# Minibinder design against a Vibrio 4Fe-4S dicluster protein

A tyrosine in a cysteine-rich stretch marks the binding site on this target, a 4Fe-4S dicluster domain-containing protein from Vibrio. The binder is a helical minibinder of 93 residues. All structures and binding effects here are model predictions, and experiments could show something different.

Target sequence: MSMKITEKCVGCYACYNVCPNRAIAVDPDAKPSFAIHPKRCNECVNQFDSRQCGEICPVEEAITSNDRPLNPVGSLQPVSALQGLL

Starting binder sequence: SRAIARFVRNVIEQVEAMKRKFGDRVKEPTDEMLALILEKMPKSKEEAKRVFLELADFALRQIERYENDPEIVKAFEVFIRTQYKLLKRILAQ

A model of the two together, with the target as the first chain:
């Protein structure tokens, strides 16, 4: 199994809301609150150009594929920069 | 659209998660955020963009207000990033 949600996850529901295969299970009392169901997850192959959970996740290092973060440290913009982009 | 509904749902989900985690420490700002999204209920790309800008500006002010509480600051940062990413999907349609 290659896709995991790490303890860096803060429980924002974003990945759950965008997963095309409903591969993400929710337990609000767990840490992390979300887990990827290995049989449902196909890493978005033949559905999207990229893994949708990684695209939407707002936290660096919260989602990994083969222990490699989809959003490495430094990859996400500071929140102050986001106001100007729109 | 489904993308706009997803945006609205996630705003509500994150506000409720903040209320559950931090309780009375964030009652005022989370009540205000919830009131805003329920009042506005965006139905178009243009409305969703305006709602996002309003919520993001509010959240940035909370980051300044709560500057000495890193967990609360993180929650508002996560909120802004998440909503920005969801808005980008709305605007890309």
């Amino acid at each position: 199994m290659s896709m995991k949600i790490t303890e860096k996850c803060v429980g924002c529901y974003a990945c759950y809301n965008v997963c095309p295969n409903r591969a993400i299970a929710v337990d609000p009392d767990a840490k992390p609150s979300f887990a990827i169901h290995p049989k449902r997850c196909n890493e978005c192959v033949n559905q999207f150009d990229s893994r949708q959970c990684g695209e939407i996740c707002p936290v660096e290092e919260a989602i990994t594929s083969n222990d490699r973060p989809l959003n490495p440290v430094g990859s996400l913009q500071p929140v102050s920069a986001l106001q100007g982009l729109l | 659209s489904r993308a706009i509904a997803r945006f609205v749902r996630n705003v509500i989900e994150q506000v409720e998660a903040m209320k559950r985690k931090f309780g009375d420490r964030v009652k005022e700002p989370t009540d205000e955020m919830l009131a805003l999204i329920l009042e506005k209920m965006p139905k178009s790309k243009e409305e969703a963009k305006r709602v996002f800008l309003e919520l993001a500006d509010f959240a940035l002010r909370q980051i300044e207000r709560y500057e000495n509480d890193p967990e609360i600051v993180k929650a508002f940062e996560v909120f802004i990033r998440t909503q920005y990413k969801l808005l980008k999907r709305i605007l890309a349609q």

In the starting model, binder helix 1 lies along target C12, Y13, N17 and V18. Helix 3 meets the target's C-terminal segment at Q83 and L86, and helix 4 reaches from that segment to the target patch around I56 and P58. Each variant is made from, and compared with, the working design, meaning the best design up to that point.

## The Y13 loop and the target's C-terminus

R20L, on binder helix 1, has a neutral predicted effect. The arginine only grazes target Y13, and the leucine makes no lasting contact with the target. There seems to be little at this peripheral position for a hydrophobic side chain to gain, and R20 stays.

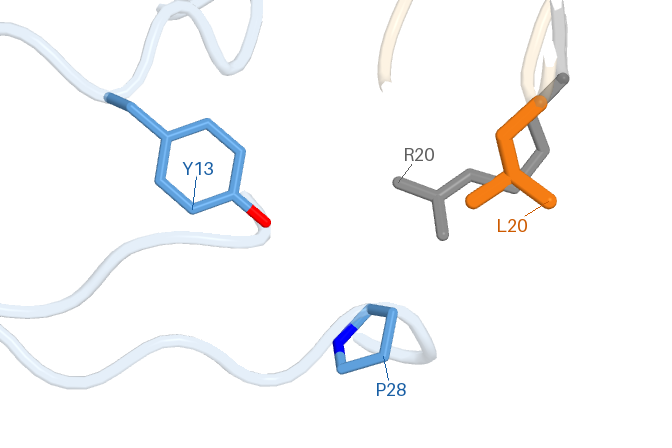
R20L is shown near target Y13 and P28, with the old side chain in gray, the new one in orange and target residues in blue. In every panel, a dashed line is a polar contact in that particular model; only those that persist from model to model count as bonds in the text.

L87Q, on helix 4, is computed to be unfavorable and is dropped. The binder leucine rests against the target's last residue, L86, whereas glutamine finds no stable partner. A polar amide is probably a poor substitute in this leucine-to-leucine contact. Farther away, binder R6 also loses its packing and hydrogen bonding with target N17.

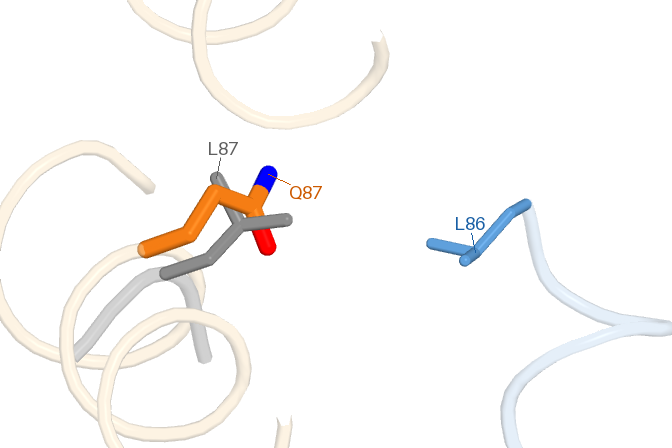
L87Q is shown beside target L86.

For E13N, on helix 1, the predicted effect is neutral, so the glutamate remains. Like glutamate, asparagine lies against target Y13 and hydrogen bonds to target N17. Binder N10 gains a hydrogen bond to the Y13 backbone and binder A17 comes into contact with the same tyrosine, but these additions bring no clear benefit.

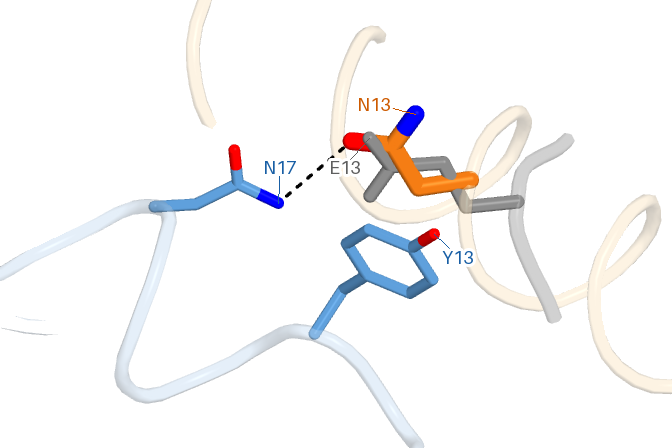
E13N is shown with target Y13 and N17.

E13L is also computed to be neutral and is not kept. Leucine still touches target Y13, but its side chain cannot hydrogen bond to target N17, which bonds instead to binder R9, N10 and the backbone of R6. These new partners may offset the loss. Binder N10 meanwhile lets go of the target C12 backbone, and binder R89 of target I56.

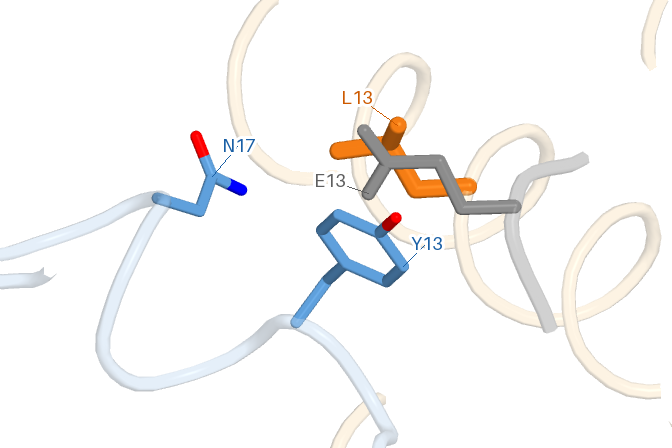
E13L is drawn next to target Y13 and N17.

K49R, on helix 3, leaves predicted binding about where it was, and the lysine stays. K49 touches target L86 and hydrogen bonds to its backbone, while arginine keeps the positive charge without settling on any target residue. This suggests that the lysine's direct contacts are dispensable.

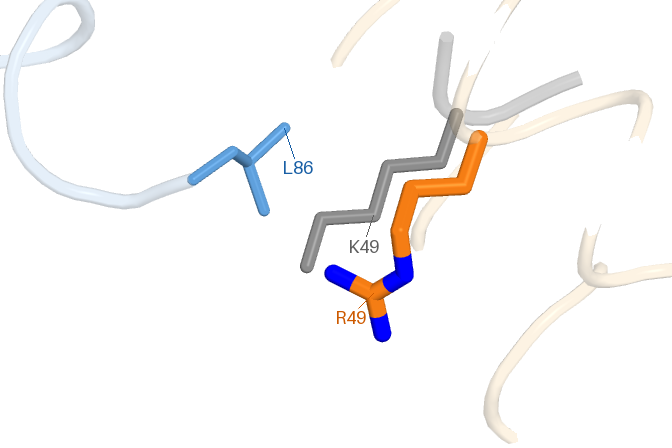
K49R is shown near target L86.

The predicted effect of Y84S, on helix 4, is negative. The tyrosine spans target L82, L85 and L86, but serine only just reaches L82, and binder R89 also loses contact with target I56. This cluster of leucines appears to need the broad nonpolar surface that a ring supplies, and Y84 is retained.

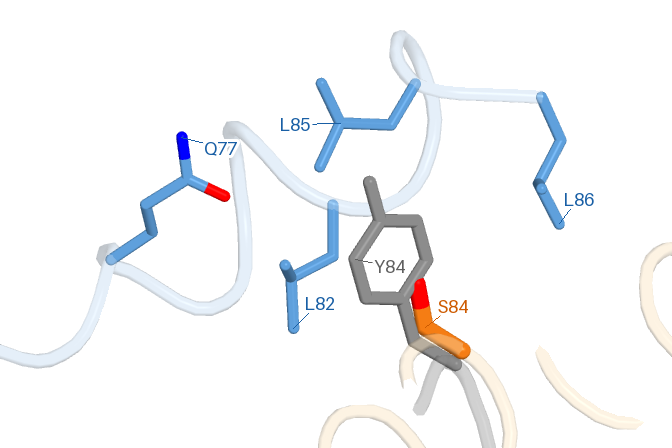
Y84S is shown among target Q77, L82, L85 and L86.

## Helix 1 along target C12, Y13 and N17

Q14W is computed to be unfavorable and is set aside. The glutamine sits against target C12, but the tryptophan variant cannot be placed on the target with confidence, so its contacts are unknown. The indole may be too bulky to fit beside this loop, although that remains a guess.

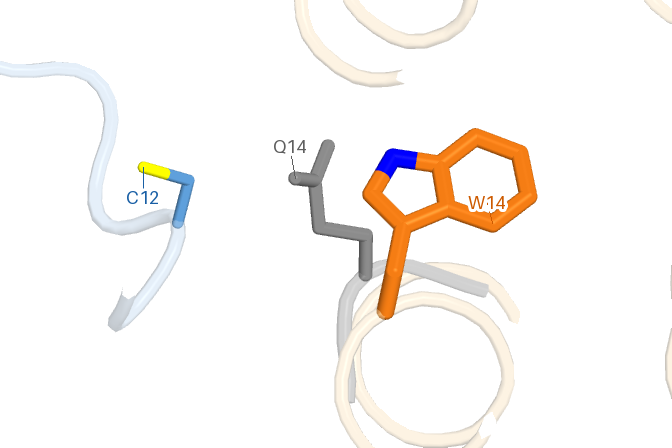
Q14W is shown with target C12.

With E13I, the predicted effect is neutral and the working design is unchanged. Isoleucine keeps the contact with target Y13 and gives up the hydrogen bond to target N17. Binder N10 switches from the target C12 backbone to N17, and binder Q14 takes over at C12, while binder R6 and R89 lose some packing. As with leucine, neighbors seem to cover for the missing polar group.

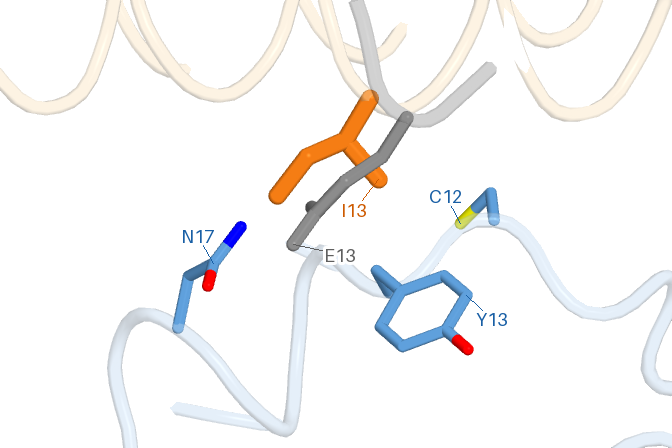
E13I is drawn with target C12, Y13 and N17.

Q14N makes no appreciable difference to predicted binding and is not adopted. The shorter amide still reaches target C12. Binder N10 adds a hydrogen bond to the target Y13 backbone, and binder R6 stops leaning on target N17. Position 14 apparently accepts either amide.

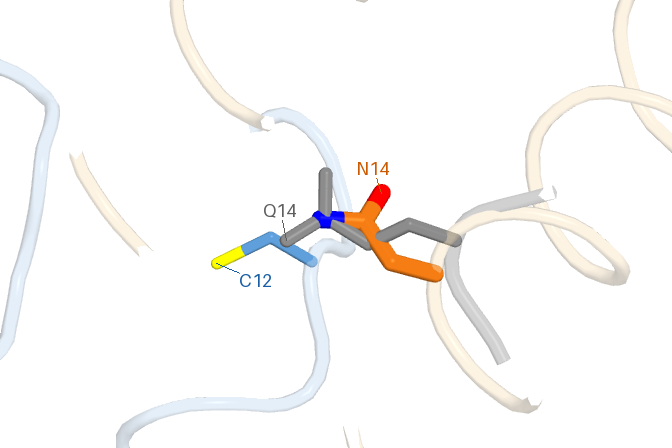
Q14N is shown beside target C12.

E13Q is computed to be strongly favorable and enters the working design. Glutamine touches target Y13 and hydrogen bonds to target N17, just as glutamate does. Elsewhere, binder L53 and A56 replace L60 against target Q83, binder R81 reaches target L82, and binder R6 loses its bond to the N17 backbone.

The local contacts alone do not explain so large a gain. One reading is that the site prefers an uncharged polar group with glutamate's reach: asparagine is shorter, while leucine and isoleucine remove the charge at the cost of hydrogen bonding.

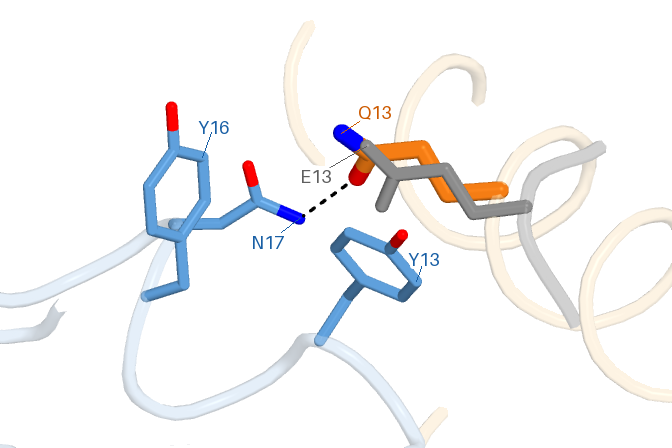
E13Q is shown with target Y13, Y16 and N17.

## Polar side chains around the rim

R89Q, near the end of helix 4, has a negative predicted effect and is dropped. Arginine hydrogen bonds to target Q52 and lies against target I56, whereas glutamine merely brushes these residues and target V18, probably because it is shorter. Other contacts also shift, with binder K49 leaving target L86 and binder L60 replacing L53 at target Q83.

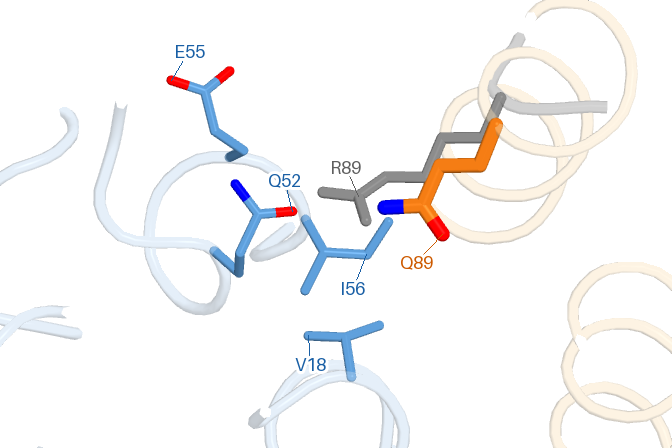
R89Q is shown among target V18, Q52, E55 and I56.

A17E, on helix 1, is computed to be neutral, and the alanine stays. Either side chain makes only glancing contact with target G11, so the added charge seems to have little to interact with. A new hydrogen bond from binder R9 to target N17 brings no evident advantage.

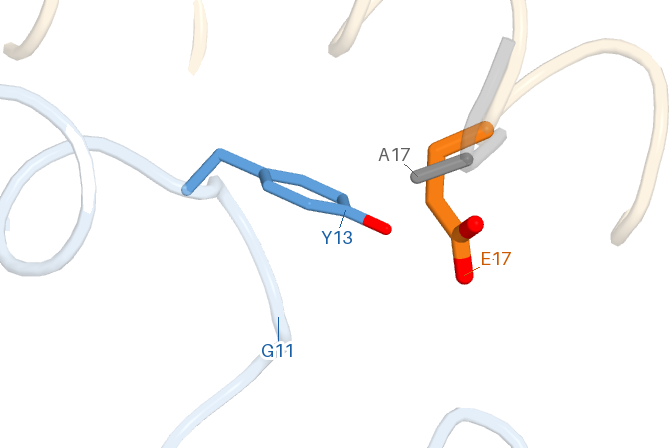
A17E is drawn near target G11 and Y13.

For K49M the predicted effect is negative, so lysine is kept. Methionine loses both the packing against target L86 and the hydrogen bond to its backbone. Since arginine loses these without penalty, the missing positive charge is a likelier cause, perhaps through attraction to the target's terminal carboxylate. Helix 3 also rearranges around target Q83, and binder R81 leaves target V79, either of which could contribute.

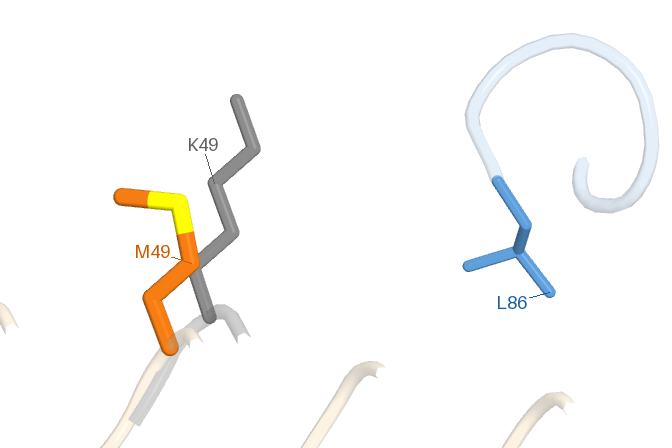
K49M is shown beside target L86.

A56S, on helix 3, is computed to be favorable and is carried forward with E13Q. Alanine simply touches target Q83, while serine hydrogen bonds to it, and binder D57 now does so too. A small hydroxyl plausibly suits this amide better than a methyl group does. The gain comes even though binder K49 loses its hydrogen bond to target L86 and binder L53 loses its packing there.

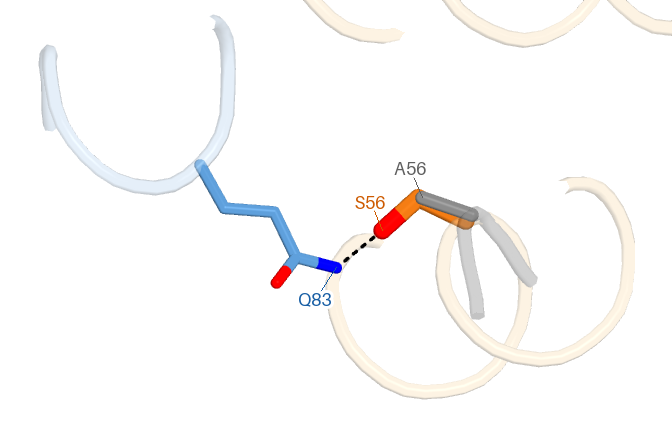
A56S is shown with target Q83.

## Helices 1 and 4 across the target face

The predicted effect of Q13I is strongly negative, and glutamine stays. Isoleucine holds on to target Y13 but cannot hydrogen bond to target N17. Binder N10 moves from the target C12 backbone to N17, and binder R6 comes away from target N17 and V18. Isoleucine is roughly equivalent to the original glutamate, so the drop is consistent with giving back what glutamine gains.

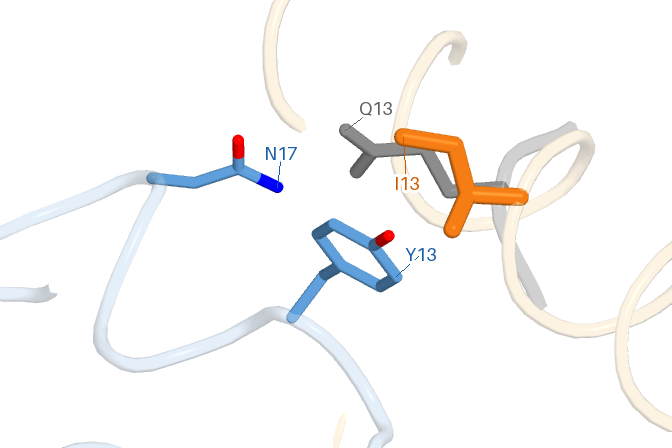
Q13I is drawn beside target Y13 and N17.

R81M, on helix 4, has a positive predicted effect and joins the working design. Arginine hydrogen bonds to the backbones of target P58 and Q77 and contacts target P58, L76, V79 and L82. Methionine forgoes those bonds and nestles against target Q77, V79 and L82. In such largely nonpolar surroundings, a flexible hydrophobic chain may avoid the cost of burying a charge.

Binder N10 also gains a bond to the target Y13 backbone. On helix 3, K49 leaves target L86, and L53 and S56 lose their respective packing and hydrogen bond with target Q83, so the serine's bond is not a fixed feature of the interface.

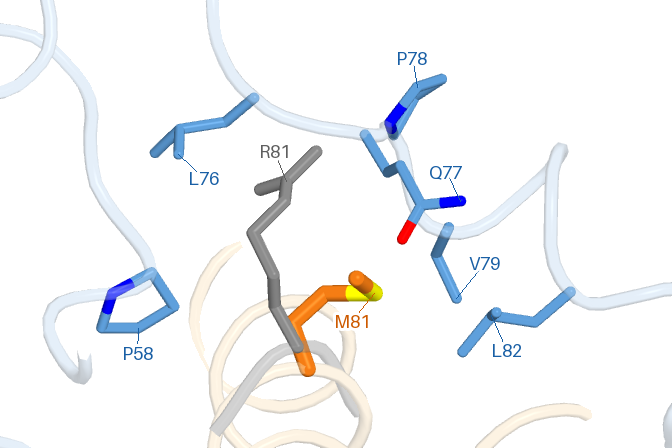
R81M is shown among target P58, L76, Q77, P78, V79 and L82.

M81Y is computed to be strongly unfavorable and is discarded. Tyrosine keeps target L82 but trades target Q77 and V79 for P58 and L76. The rigid ring probably cannot follow a surface that flexible methionine and arginine both reach. Gains elsewhere, including a restored hydrogen bond between binder S56 and target Q83, do not make up the difference.

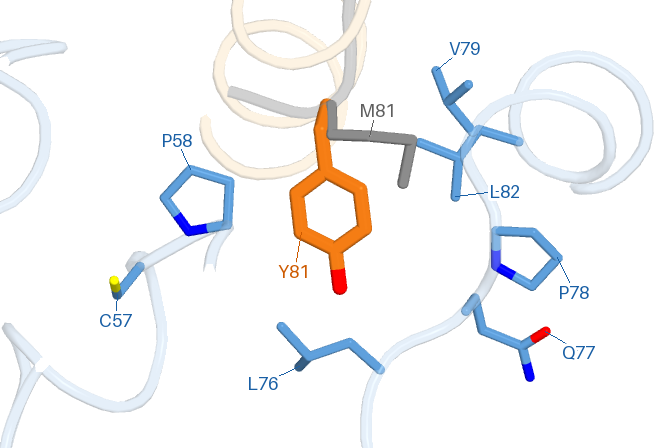
M81Y is shown among target C57, P58, L76, Q77, P78, V79 and L82.

R89Q, now made in a design that carries S56 and M81, again has a negative predicted effect and is not kept. The hydrogen bond to target Q52 and the packing against target I56 give way to faint contacts with these residues and target V18. Seeing the same loss in both backgrounds supports the idea that this position needs arginine's reach or its charged tip.

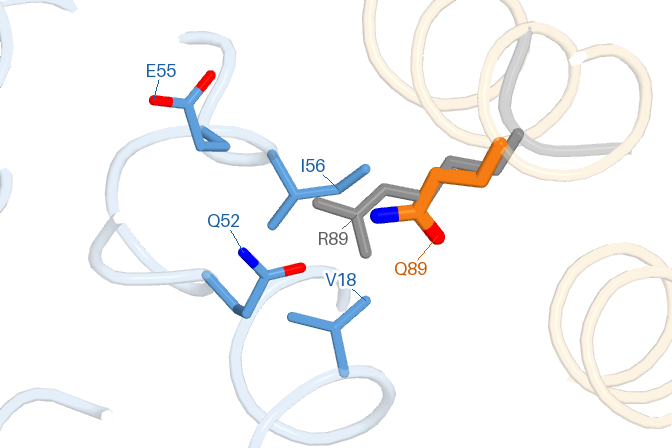
R89Q is drawn with target V18, Q52, E55 and I56.

Q13N is computed to be unfavorable, leaving glutamine in place. Asparagine still touches target Y13 and hydrogen bonds to target N17, and binder R6, A17 and T82 even gain contacts with target N17, Y13 and A14, respectively. The contacts therefore do not account for the result. The shorter side chain may reach the same partners with poorer geometry.

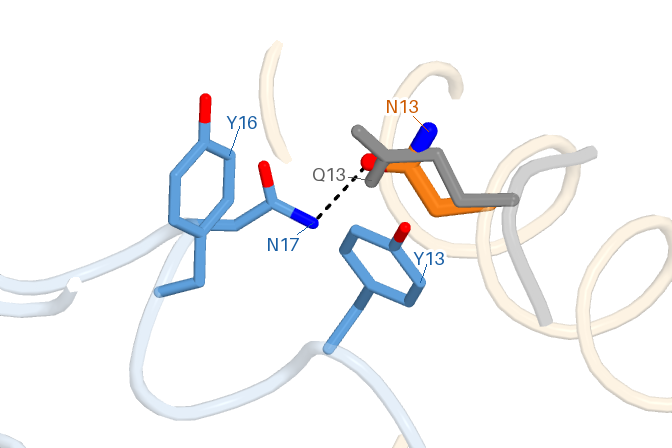
Q13N is shown with target Y13, Y16 and N17.

## The whole interface

The best design overall is E13Q/A56S/R81M, whose predicted binding is far more favorable than that of the starting design.

Final binder sequence: SRAIARFVRNVIQQVEAMKRKFGDRVKEPTDEMLALILEKMPKSKEEAKRVFLELSDFALRQIERYENDPEIVKAFEVFIMTQYKLLKRILAQ

Its interface is modelled with confidence. Binder R9 and Q13 hydrogen bond to target N17, and binder N10 to the backbone of target C12 and Y13. Binder F52, L53, S56 and L60 gather around target L86. On helix 4, E77, I80, M81 and Y84 cover the target stretch from Q77 to L85, while binder K85, L86 and R89 surround target I56.

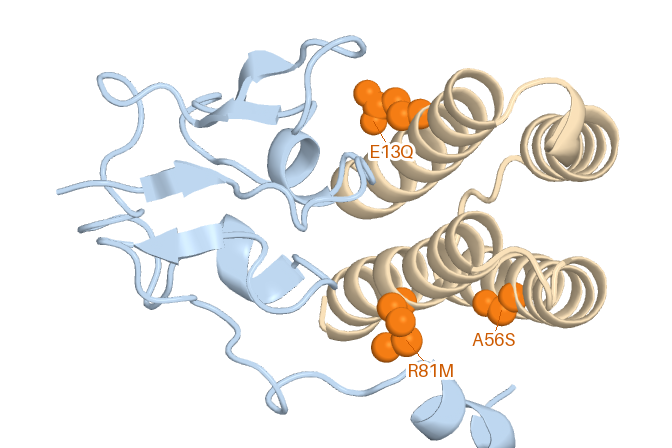
The final complex is shown with the target in pale blue, the binder in pale orange and the side chains of E13Q/A56S/R81M as orange spheres.

## What the target surface wants from a binder

Opposite target Y13 and N17, the predictions favor glutamine at binder position 13, the source of the largest gain. Glutamate, asparagine, leucine and isoleucine all fall short of it, which suggests that length, neutrality and hydrogen bonding matter together. Neighboring position 14 takes glutamine or asparagine, but tryptophan is disfavored.

Along the target's leucine-rich C-terminal segment, the predictions favor nonpolar surface of a suitable shape: flexible methionine at binder position 81, tyrosine at 84 and leucine at 87. They argue against serine at 84, glutamine at 87 and especially tyrosine at 81.

At the rim, they favor a small hydroxyl at binder position 56, a positive charge at 49, and arginine at 89 to reach target Q52 and I56. Methionine at 49 and glutamine at 89 are best avoided, while the mutations tried at binder positions 17 and 20 make little difference. Extra hydrogen bonds alone are a poor guide to predicted binding on this target, where the fit of each side chain appears to count for more.